The target is YjcQ, a protein from Lysinibacillus, or possibly one domain of it. Its site centers on a helix bearing D11, L12, M14, H15, L16 and H19, next to M36 on a strand and a polar patch formed by D40, D44 and T47.

Target sequence: MNKETIEKRKDLRMHLLIHLYEHYFKNKDKARYLRMKTEDIIADSETELAYKYLVDKGFVKNQSTSSITTLIITVDGIDFLESHILN

The binder is a 119-residue nanobody, numbered sequentially along its chain rather than by an antibody scheme.

Starting sequence: QVQLAETGGGLVQPGGARTLSCAASESISDLLAVGWYRQAPGKPRELVAEIIGTGFEMYGDSLKGRFTISRDNAANTVNLQMNNLAPEDTALYYCNAVRGLGGRLPYYWGQGTQVTVSS

Predicted starting complex, target first:
Amino acid sequence: MNKETIEKRKDLRMHLLIHLYEHYFKNKDKARYLRMKTEDIIADSETELAYKYLVDKGFVKNQSTSSITTLIITVDGIDFLESHILN
Amino acid sequence: QVQLAETGGGLVQPGGARTLSCAASESISDLLAVGWYRQAPGKPRELVAEIIGTGFEMYGDSLKGRFTISRDNAANTVNLQMNNLAPEDTALYYCNAVRGLGGRLPYYWGQGTQVTVSS
């Protein structure tokens, strides 16, 4: 495992979290959830791992079925991003 | 510093199709993400489509199916195929790239290309 791979994984997690943050504040009601085909996420192992990390960390909530992945940023995820950006 | 150049905008009739192209000054395989945003007058800028360096694609709400993003590694471009265009698709379309620097995610923007759908 090299430093470049670790950095790429960290950057991917941050990018996906930022994307969910922007989605959350751009939409209202049920549209705040991001919905995607589960098969598309599973086909990309690094993206799947990144979302799993964010869910396990408590920054993202996953309410997915076998066919549809449904994601929303949590308050903890919002607080983390806003603290990270400001500092 | 990533430089991005958009082409392919213009006037389109309703129901028409158009392909936008974004040329990057760096290899697109070295970028965390490259994609397209759009902004219509009086509206916030919104995601249209994006490809992450691993090949994962993300689309704005209700755009998947009509819009398809793809990479052309030989031309070093990221292309947006837009089908069945409607007046609500009228906007300035921007190419966007994200560079991963290990804790920093600099964002780069093109100048934008106008797509106008009018009857």

All structures and outcomes here are computed predictions, untested by experiment. Every change is made in the binder, and each candidate is built on the best design so far and compared with it.

Q: Is L32F+G102R+L105I predicted to be good or bad for binding?

A: Very bad. Beforehand, L32 in CDR1 rests against target D11, L12 and H15, while in CDR3 the G102 backbone hydrogen-bonds to D11 and L105 lies against D11, M14 and H15. The candidate cannot be placed reliably on the target. Added bulk or altered branching may spoil the fit around this helix, but no single change can be blamed.

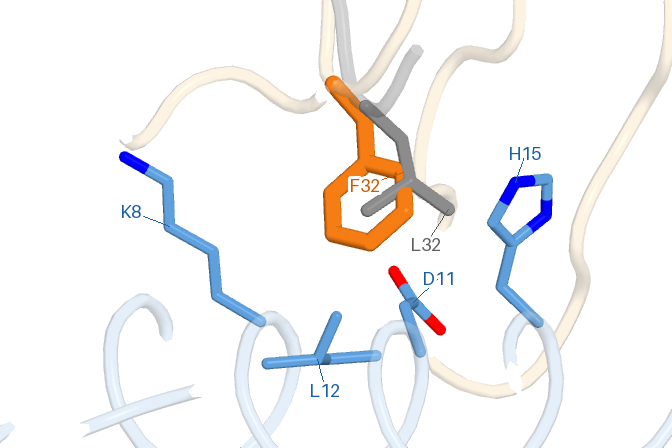
L32F beside target D11, L12 and H15, with the old side chain gray, the new one orange and target residues blue. In every panel, a dashed line is a polar contact in that particular model; the text follows the consensus of the predictions, so the two can differ.

Q: Would L32F+F56S+L101F be expected to change how the binder holds the target?

A: Yes, it should bind far more weakly. F56 in CDR2 spreads over target M36, D40, I41, D44 and T47, a surface that serine is probably too small to cover. The other changes put rings at position 32, against the helix, and at 101, whose backbone bonds to target D11. No dependable binding mode emerges.

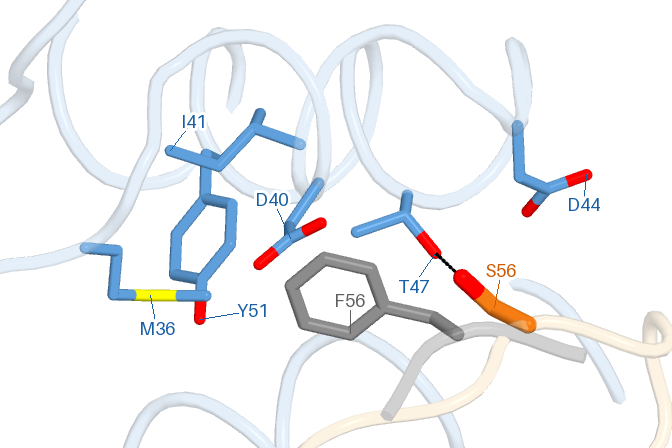
F56S with target M36, D40, I41, D44, T47 and Y51.

Q: Should the G103I candidate bind worse than the best design so far?

A: Yes, it is predicted to be much worse. The G103 backbone in CDR3 hydrogen-bonds to target D11, whereas isoleucine loses that bond and only grazes target I85. New links from binder E50 to target H19 and binder D61 to target K26 do not compensate. The loop probably needs glycine's small size or flexibility to reach D11.

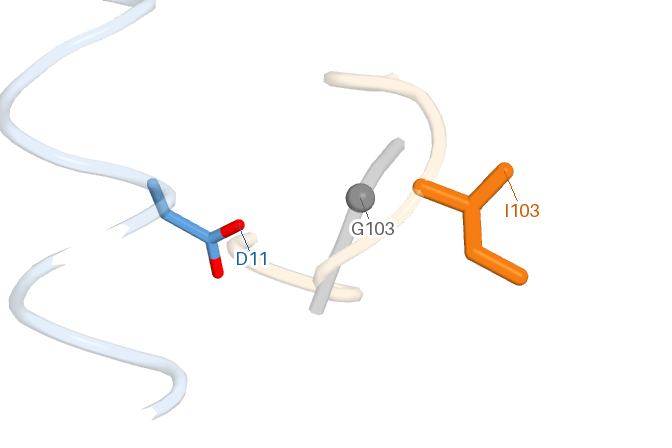
G103I near target D11.

Q: Is predicted binding better after I52L+F56L+M58F, or not?

A: Better, yes. In CDR2, F58 keeps methionine's contacts with target L16 and H19 and adds M36. L52 holds target H15 but leaves L12, which binder T54 now touches, and L56 covers just M36 and D40. Binder T54 loses its hydrogen bond to target D44, and binder K64 trades a salt bridge with target D40 for a position near the like-charged K37.

A ring may suit the partly hydrophobic surface at L16 and M36, though the changes are not tested separately. All three carry forward.

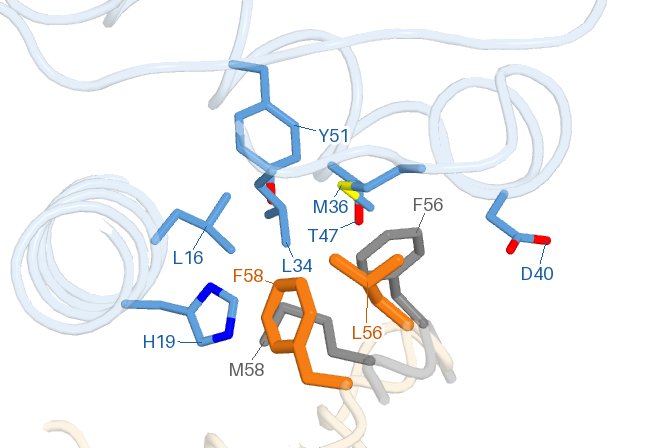
F56L and M58F with target L16, H19, L34, M36, D40, T47 and Y51.

Q: Good or bad for modelled binding: L101S?

A: Neither, so it is set aside. Serine makes the same backbone hydrogen bond to target D11 as leucine, which suggests that the side chain matters little. Binder K64 is no longer close to target K37, with no evident benefit.

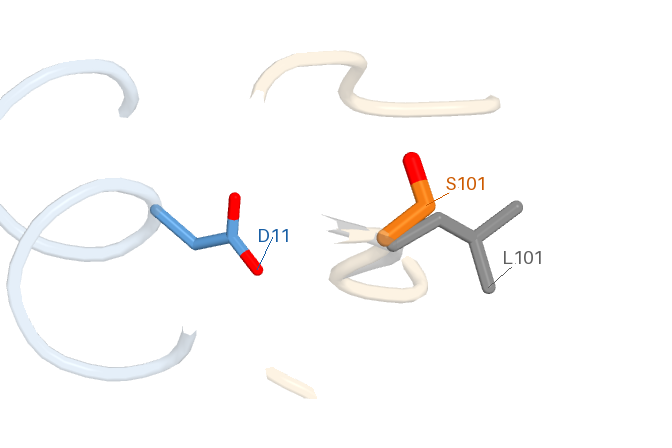
L101S next to target D11.

Q: Would E50K+G100Y+R104E alter the predicted strength of binding?

A: Yes, it weakens greatly, and the complex has no trustworthy arrangement. E50 in CDR2 hydrogen-bonds to target H15 beforehand, while G100 and R104 in CDR3 only brush target D11. Lysine cannot accept a hydrogen bond as glutamate does, tyrosine adds bulk, and E104 could repel D11. Any of these might contribute.

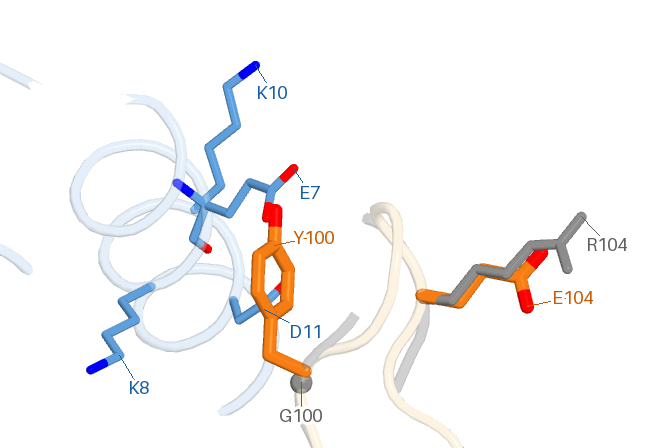
G100Y and R104E, laid onto the earlier design's pose, with target E7, K8, K10 and D11.

Q: Is the Y107R candidate likely to bind worse?

A: No, it should bind better, and it becomes the best design so far. This CDR3 position lies at the rim, where tyrosine skims target I18 and arginine skims H15. Such light contacts do not explain the gain, although a positive charge may suit a site with several acidic residues.

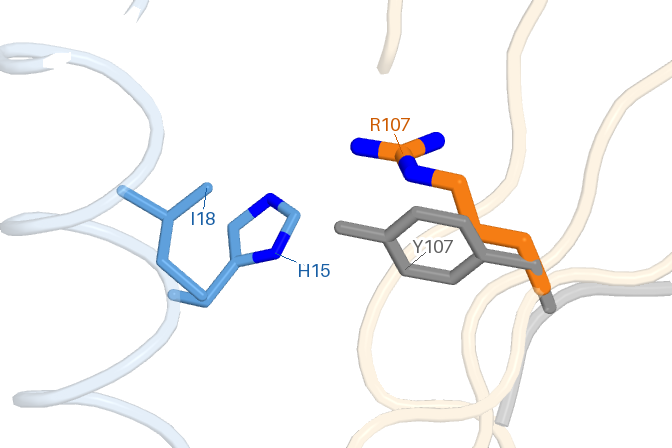
Y107R with target H15 and I18.

Q: Does V34M+L101S+R107Y improve predicted binding, or not?

A: It does not; binding is expected to be worse. Position 34 in CDR1 makes no lasting target contact as either residue, S101 keeps the backbone bond to target D11, and position 107 still only grazes target H15. Undoing the helpful Y107R is the likeliest cause, though the contacts show no clear loss.

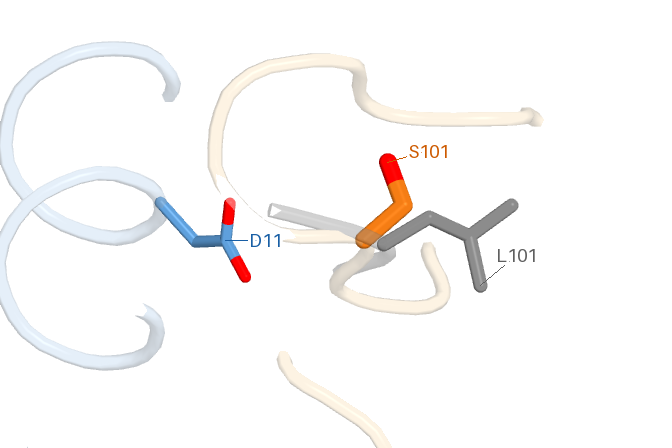
L101S shown with target D11.

Q: With R107 in place, is L101S predicted to be good or bad?

A: Neither good nor bad, and it is not kept. The backbone at 101 still bonds to target D11. Binder G103 loses its own bond to D11 without apparent cost, so that bond alone may not account for the earlier G103I result.

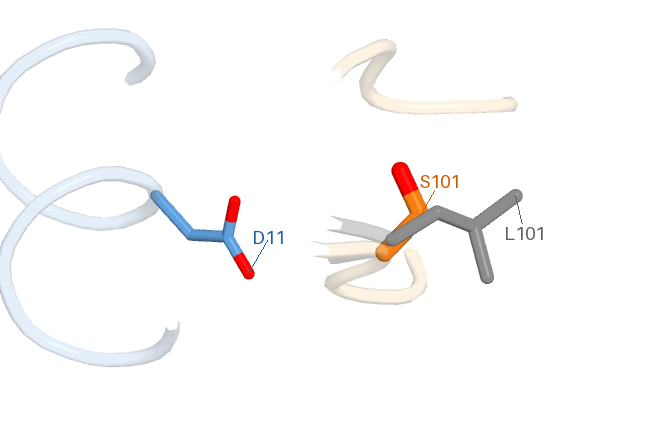
The L101S change beside target D11.

Q: Would T54S+G100D+G103A make any difference to modelled binding?

A: Yes, it becomes much weaker. In CDR2, S54 keeps threonine's hydrogen bond to target T47 but loses its packing against L12 and D44. D100 presses a negative charge against target D11, which glycine hardly touched, and A103 gives up the backbone bond to D11.

Each loss or repulsion is a plausible cause. Gains elsewhere, including a salt bridge from binder R107 to target E22, do not rescue the candidate.

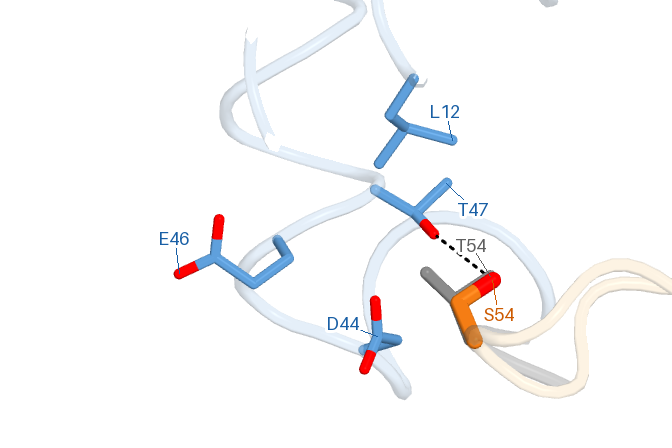
T54S with target L12, D44, E46 and T47.

Q: Should V34M on its own bind worse than the best design so far?

A: No, about the same in the prediction, so valine stays. Neither side chain makes sustained contact with the target, and a new contact between binder L56 and target Y51 brings no clear advantage. This strengthens the case that R107Y caused the decline when it accompanied V34M+L101S.

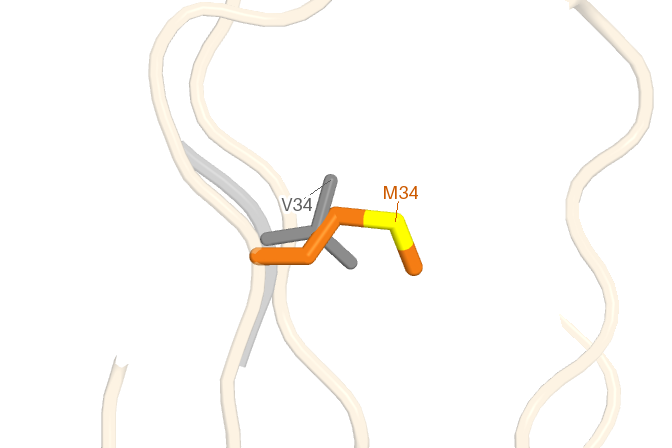
V34M, with no target residue close enough to be drawn.

Q: Is computed binding better after G53I+L101S+P106S?

A: Better, yes, and all three changes are kept. Position 53 in CDR2 and position 106 in CDR3 have no persistent target contact before or after, and S101 preserves the backbone bond to target D11. The contacts leave the gain unexplained. Since L101S alone is neutral, the other changes or the combination may act through loop shape.

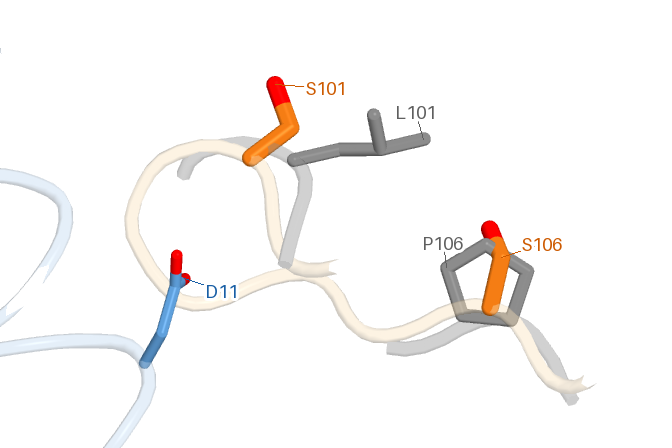
L101S and P106S with target D11.

Q: Is L32R+V98P+R104G expected to help or harm binding?

A: It should do great harm, and no reliable docked structure results. Arginine puts a long, charged side chain where L32 nestles against target D11, L12 and H15. In CDR3, V98 and R104 only lightly touch target H15 and D11 respectively, but proline and glycine could reshape the loop. Their separate effects are unknown.

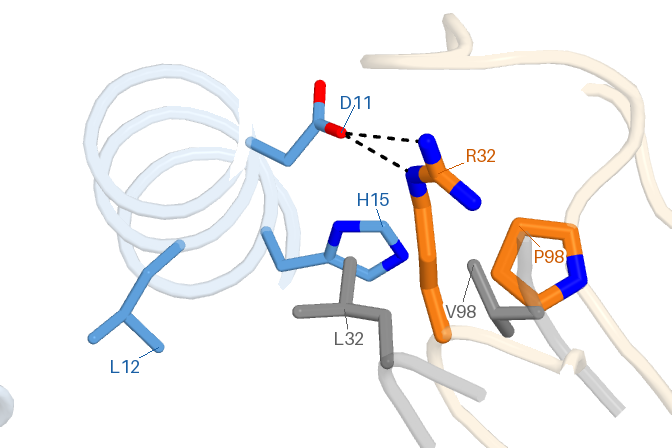
L32R and V98P with target D11, L12 and H15.

Q: Would L52Q+F58R+R107F leave predicted binding any different?

A: Yes, far weaker. Q52 still lies against target H15. R58 touches and hydrogen-bonds to target H19 but loses the ring's contacts with L16 and M36, and F107 loses even the light touch on H15. Giving up hydrophobic packing for a polar bond seems a poor trade, though removing R107 may also count.

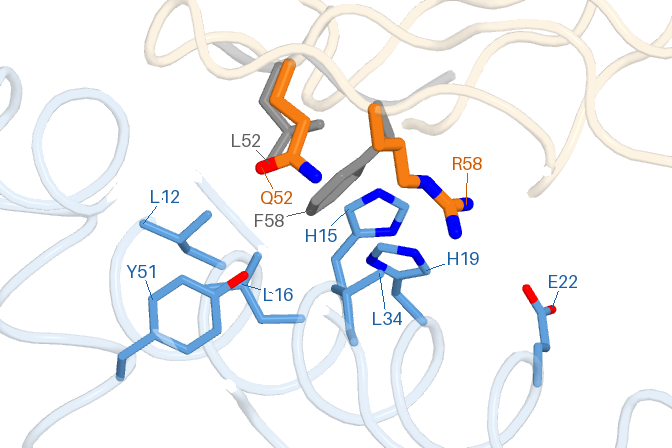
F58R and L52Q with target L12, H15, L16, H19, E22, L34 and Y51.

Q: Is G100D+G102R+G103F likely to bind worse than the best design so far?

A: Yes, it is predicted to be far worse, with its position on the target unresolved. Beforehand, G100 grazes target D11, and the backbones of G102 and G103 hydrogen-bond to it. Large side chains probably obstruct that close approach, and aspartate may add repulsion.

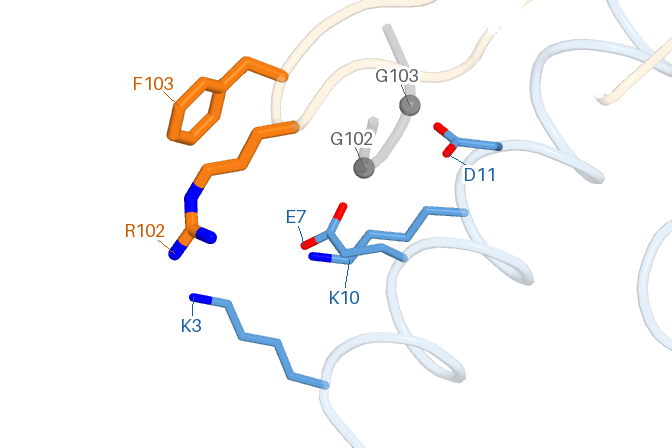
G102R and G103F with target K3, E7, K10 and D11.

Q: Is binding expected to improve after T54I+F58I+R107D, or not?

A: No, it should be much worse, and no convincing complex is modelled. Isoleucine lacks the hydroxyl with which T54 can bond to target T47, and it may not span target L16, H19 and M36 as F58 does. R107D also reverses the charge at the rim near target H15. The blame cannot be divided among them.

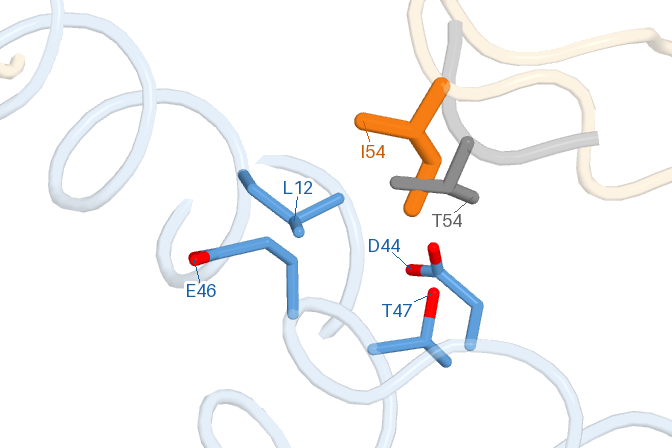
T54I with target L12, D44, E46 and T47.

The best design overall carries I52L+G53I+F56L+M58F+L101S+P106S+Y107R. It is predicted to bind far better than the start, with a confidently modelled interface.

Final sequence: QVQLAETGGGLVQPGGARTLSCAASESISDLLAVGWYRQAPGKPRELVAEILITGLEFYGDSLKGRFTISRDNAANTVNLQMNNLAPEDTALYYCNAVRGSGGRLSRYWGQGTQVTVSS

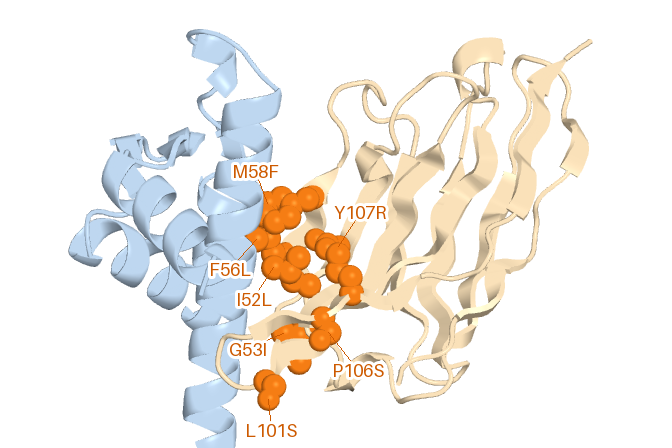
The whole final complex, with the target pale blue, the binder pale orange and side chains that differ from the start as orange spheres.

For this target, the predictions favor a close approach of the CDR3 backbone at 101 to 103 to target D11. Position 101 accepts leucine or serine, while 103, and probably 100 and 102, are best left as glycine. Leucines at binder 32, 52 and 105 surround target H15, and binder E50 hydrogen-bonds to it.

Across the rest of the site, they favor phenylalanine at 58 over target L16, H19 and M36, leucine at 56 against M36 and D40, and threonine at 54 to combine packing with a hydrogen bond to T47. Binder D61 adds a salt bridge to target K26. Arginine is preferred to tyrosine at 107, and I53 and S106 may help indirectly.

The clearest thing to avoid is a bulky residue at 103. Negative charge beside target D11, larger residues at 32, polar replacements at 52, 56 or 58, and lysine at 50 also look unfavorable, although those warnings rest on candidates with several changes at once.